Engineer: The target is purine nucleoside phosphorylase from Pseudomonadota: MKLIRADWDVSPRIHAFTTTRYDGVSEGVYAGFNLGLHVGDDPAAVLENRKILQQVTGLTQPIRWLEQVHGINLVKASGPECQADAVWSNQPGEACAIMTADCLPVLFCDRAATRVAAAHAGWRGLAAGVLENTLSIFDDPKQVVAWLGPAIGPMAFEVGDEVYQCFCEQHPQAKRAFAISPTDHQKWLADIYELARIRLHAAGVKYVYGGHFCTFTDHENFYSYRRDGETGRMASLIWIEG

The starting design is a 78-residue minibinder: SLFERYLREVERRLREKVEAQGLSEDFIEFFLRAARSELEGIFRQAERRGDDSLLEEEVERFIQEYYDPLDEVERKRQ

How does it sit on the target?

Analyst: The structures and binding changes here are all computational predictions, not observations. The binder uses helices 2 and 3 to cover a site made largely of loops. On helix 2, F30 nestles among the target's P154, A177 to A179 and L189 to D191. Binder F27, F31, Y66 and P69 gather around target M155, while binder V73 and K76 meet the target loop carrying P182 and T183. Polar links run from binder R33 and S37 to target R176 and R197, and from binder R44 and R48 to the target's D7 to D9 stretch.

Engineer: What does A34->V do, on helix 2?

Analyst: It ranks about the same as the start. Alanine and valine both rest on target P154, and a new salt bridge from binder R44 to target D7 brings no evident benefit. The start remains the running best.

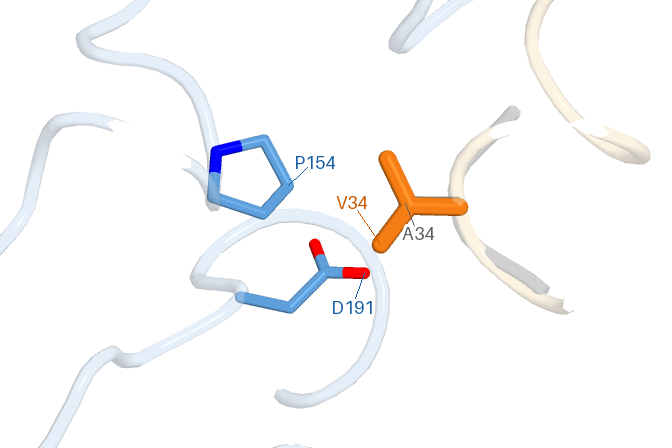
A34->V beside target P154 and D191, with the old side chain gray, the new one orange and target residues blue. The close-ups each come from a single predicted structure, whose polar contacts are dashed; some don't hold up in repeat predictions, and the text doesn't count them.

Engineer: And F27->I, on the same helix?

Analyst: That candidate ranks worse. Phenylalanine lies against target M155 and P182, whereas isoleucine only grazes A179, I180 and P182. The shorter, branched side chain probably cannot span the gap between the loops, so F27 stays.

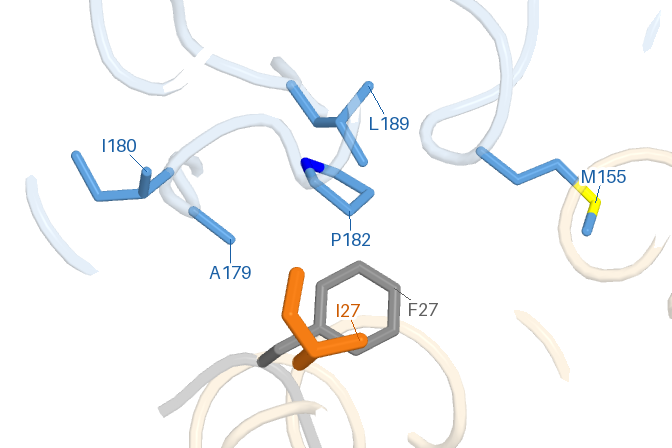
F27->I with target M155, A179, I180, P182 and L189.

Engineer: How about Y66->V on helix 3?

Analyst: The ranking hardly moves, and tyrosine is kept. Valine gives up the contact with target M155 and finds no lasting replacement, which suggests that this contact contributes little.

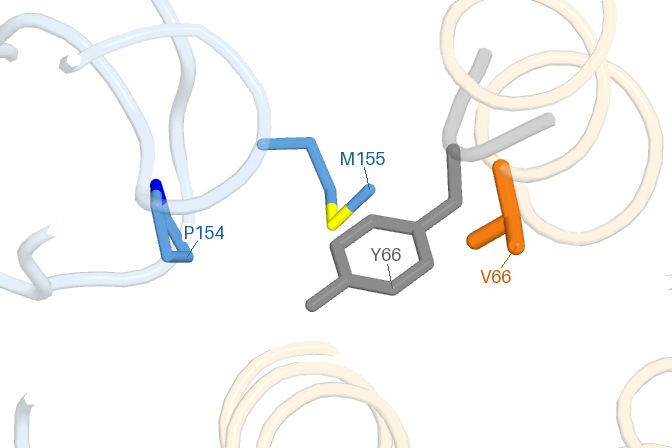
Y66->V near target P154 and M155.

Engineer: What happens with F31->M on helix 2?

Analyst: It outperforms the start by a wide margin in silico and becomes the running best. Both side chains touch target M155, and binder L70 now reaches that residue too. A flexible methionine may fit there more comfortably than a rigid ring, letting its neighbours close in.

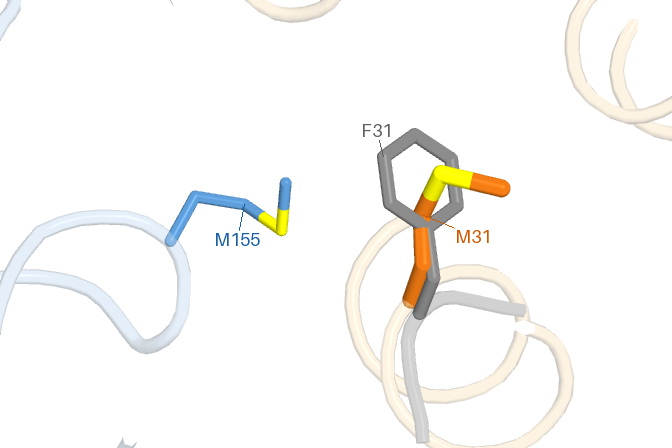
F31->M next to target M155.

Engineer: And the same substitution next door, F30->M?

Analyst: This one ranks worse and is dropped. Methionine keeps much of the ring's footprint but loses target A177 and A190. Binder R33 gains salt bridges to target D191 and E194, evidently without making up the difference. This pocket seems to prefer a broad aromatic ring.

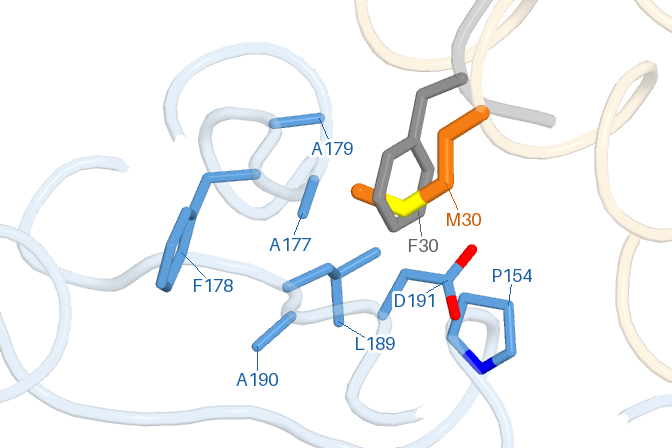
F30->M among target P154, A177 to A179 and L189 to D191.

Engineer: How does P69->I fare, on helix 3?

Analyst: It ranks better, so the running best now carries F31->M/P69->I. With M31 in place, the proline has no consistent target contact, while isoleucine reaches target M155 and T217. Binder F30 also picks up M155, and binder R77 meets target P182 and T183. Some contacts go, including binder L70 on target M155 and the hydrogen bond from binder S37 to target R197. The gain plausibly comes from added nonpolar contact, from relieving a helix of proline, or both.

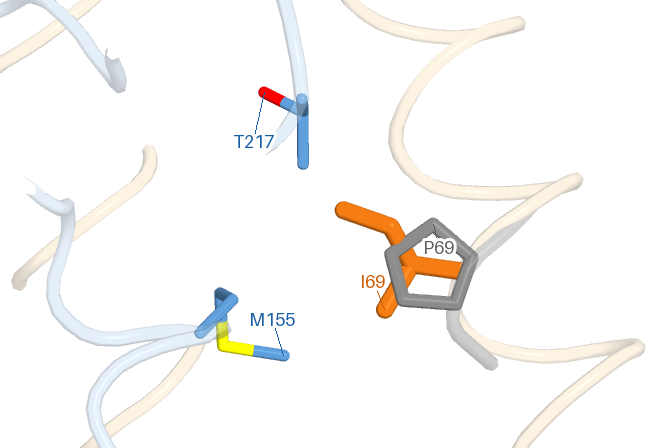
P69->I with target M155 and T217.

Engineer: What about V73->H, a turn further along?

Analyst: It comes out level with the running best and is not adopted. Valine touches target P182 and T183. Histidine keeps P182 and trades T183 for M155, hydrogen bonding to its backbone. Binder I69 and L70 gain contacts while binder F30 loses target M155, so the changes may cancel.

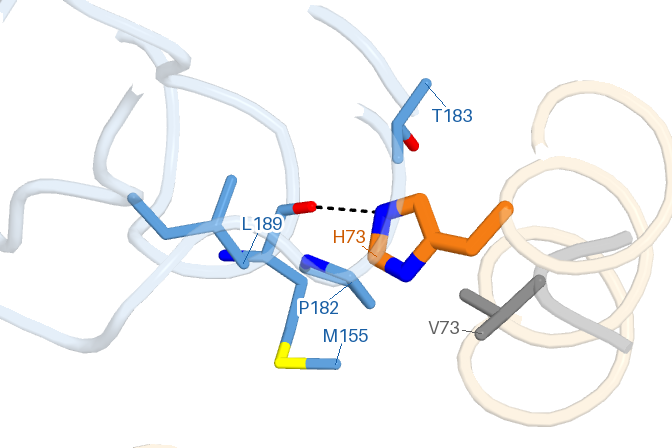
V73->H near target M155, P182, T183 and L189.

Engineer: Back on helix 2, what does M31->R do?

Analyst: It underperforms badly in silico, and M31 stays. Arginine still lies against target M155, so the trouble is probably the cost of putting a charge in a nonpolar cluster. Binder R33 also ends up near the like-charged target R176, and binder F27, F30 and V73 lose some packing.

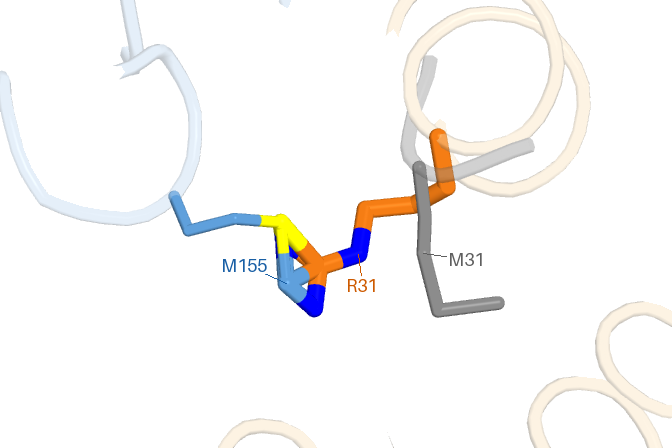
M31->R beside target M155.

Engineer: And E16->A on helix 1?

Analyst: The rank is essentially unchanged, as is the running best, which keeps E16. Neither glutamate nor alanine holds a contact with the target, consistent with a position outside the interface.

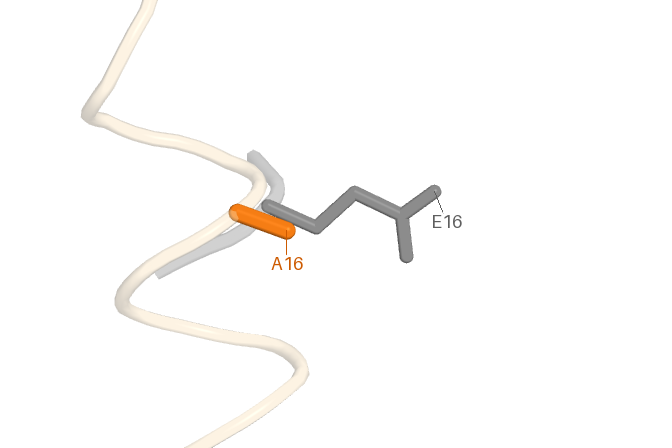
E16->A, with no target residue close enough to be drawn.

Engineer: How does R77->M do, near the binder's C terminus?

Analyst: It roughly ties, so arginine remains. Methionine still touches target P182 but loses the hydrogen bond to its backbone and the contact with T183. Binder L23 settles against P182, which may compensate, or the lost bond may simply be worth little.

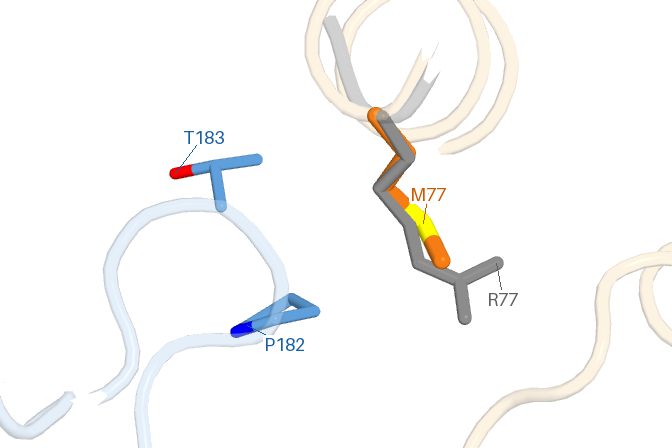
R77->M with target P182 and T183.

Engineer: What about F27->E on helix 2?

Analyst: The candidate ranks worse and is set aside. In the running best, the ring contacts target M155, P182 and L189, but glutamate merely brushes I180 and P182. New polar links, from binder S37 to target H212 and binder R61 to target E220, do not rescue it. As with isoleucine, losing the ring's packing is the likely cost.

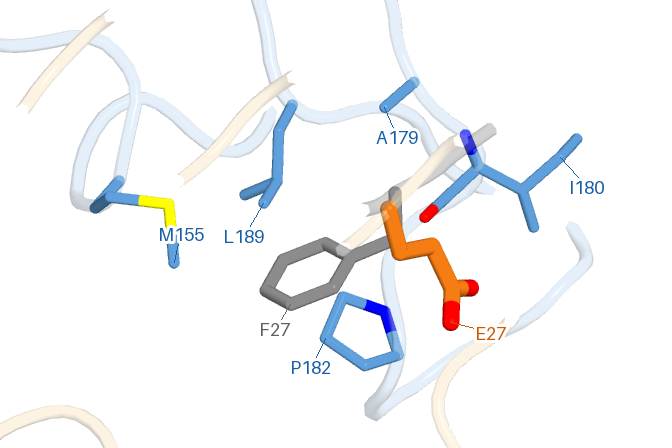
F27->E among target M155, A179, I180, P182 and L189.

Engineer: And E65->Y on helix 3?

Analyst: It underperforms in silico, so E65 is retained. Either side chain makes only glancing contact with target T217, and the contacts do not explain the drop.

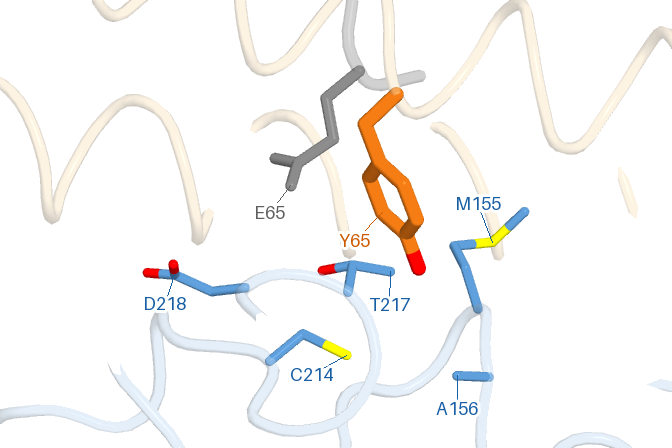
E65->Y near target M155, A156, C214, T217 and D218.

Engineer: How does V73->I compare, on that helix?

Analyst: It ranks on a par with the running best, which keeps valine. The slightly larger side chain meets the same target residues, P182 and T183. Binder F30 loses touch with target M155 at no apparent cost.

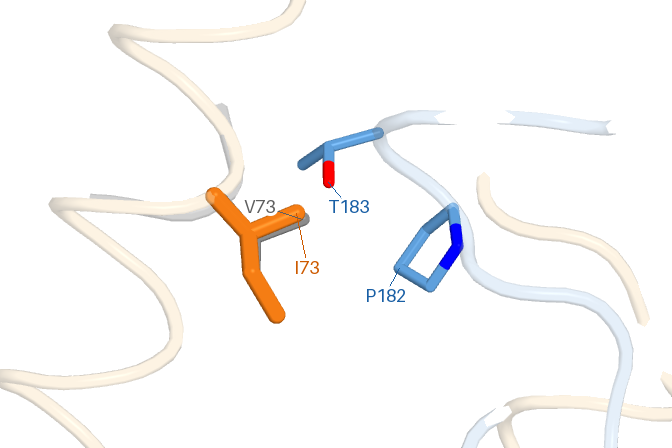
V73->I beside target P182 and T183.

Engineer: What does L23->R do, in the loop before helix 2?

Analyst: It ranks far worse, and leucine stays. Both residues only skim target P182, so the interface contacts offer no explanation. One possibility is that leucine supports the binder's own fold in a way a charged side chain cannot.

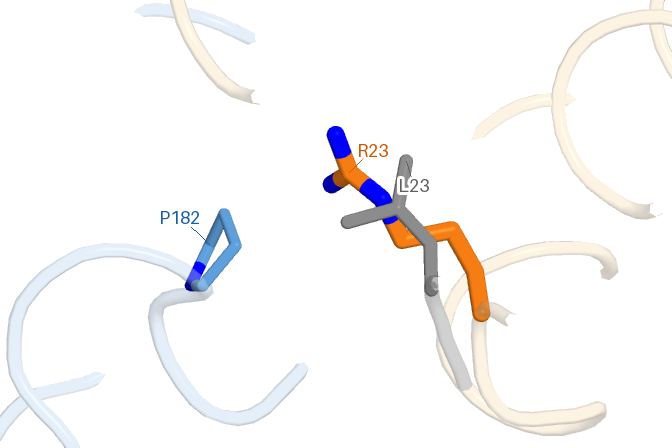
L23->R near target P182.

Engineer: And F30->Y on helix 2?

Analyst: There is no real change in rank, so F30 is kept. Tyrosine occupies much the same pocket and adds hydrogen bonds to the backbone of target P154, A190 and D191. Those may only repay the cost of taking its hydroxyl out of water. Set beside the methionine result, this points to the ring as what matters.

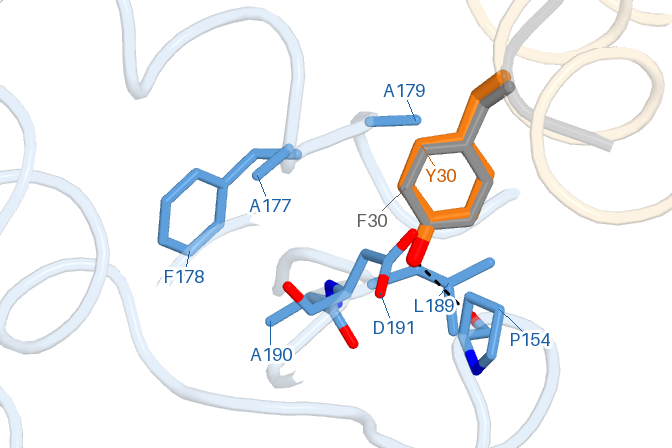
F30->Y among target P154, A177 to A179 and L189 to D191.

Engineer: What about V73->M on helix 3?

Analyst: It performs about equally in silico and is not carried forward. Methionine covers target P182 and T183 as valine does. Binder L23 gains contact with P182, while binder F30 loses target M155. Together with histidine and isoleucine, this suggests a tolerant position.

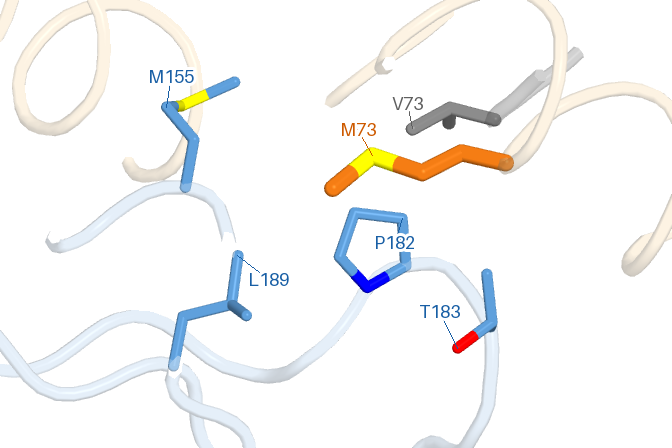
V73->M with target M155, P182, T183 and L189.

Engineer: How does the nearby mutation K76->R fare?

Analyst: The two designs rank alike, and lysine remains. Arginine preserves the charge and the contact with target T183, adding a hydrogen bond to it. At the rim of an interface, competition from water probably leaves such a bond little value.

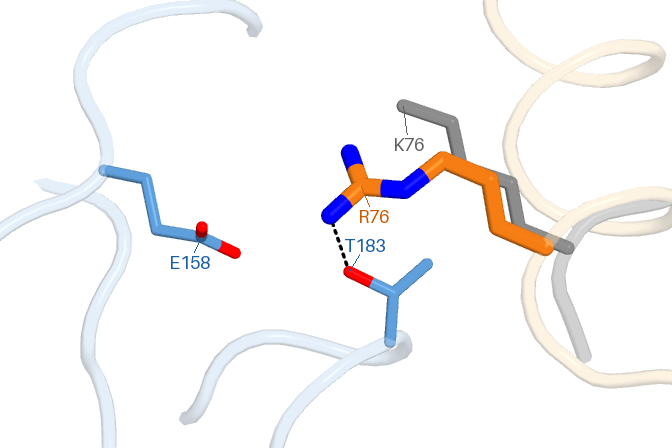
K76->R near target E158 and T183.

Engineer: And S37->E on helix 2?

Analyst: It ranks neither clearly better nor worse, so serine stays. In the running best, serine hydrogen bonds to the backbone of target G211, while glutamate forms a salt bridge with target R197 instead. One polar link appears to stand in for the other.

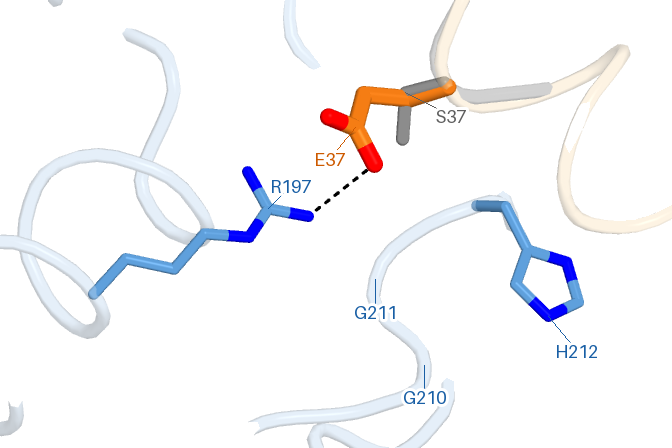
S37->E with target R197, G210, G211 and H212.

Engineer: Which design is best overall?

Analyst: The one carrying F31->M/P69->I, which ranks far better than the start and has a confidently predicted interface. Its sequence is: SLFERYLREVERRLREKVEAQGLSEDFIEFMLRAARSELEGIFRQAERRGDDSLLEEEVERFIQEYYDILDEVERKRQ

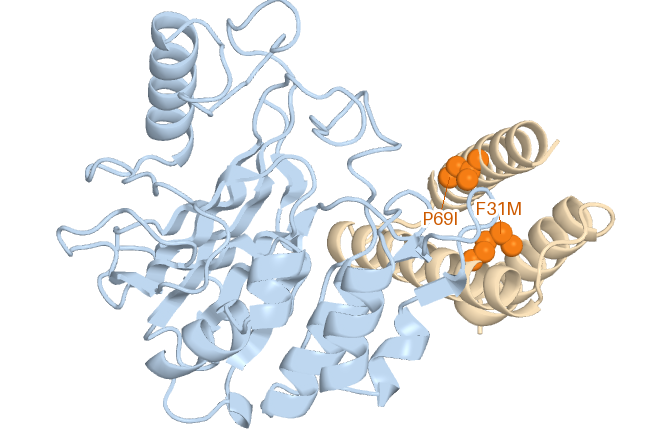
The whole final complex, with the target pale blue, the binder pale orange and the changed side chains, M31 and I69, as orange spheres.

Engineer: So what does this target want from a binder?

Analyst: The predictions favor well-fitted nonpolar side chains around target M155 and in the neighbouring pocket. On the binder, that means methionine at 31, isoleucine rather than proline at 69, and phenylalanine at 27 to bridge target M155 and P182. They also favor an aromatic ring at binder position 30, either phenylalanine or tyrosine, against target P154 and the strands carrying A179 and L189.

Binder positions 16, 34, 37, 66, 73, 76 and 77 tolerate the mutations tried, and extra hydrogen bonds or salt bridges bring no clear gain in predicted binding. Binder R44 and R48 engage the target's D7 to D9 stretch, but no candidate tests their worth. The changes to avoid are arginine at binder 23 or 31 above all, then loss of the ring at 27 or 30, and tyrosine at 65.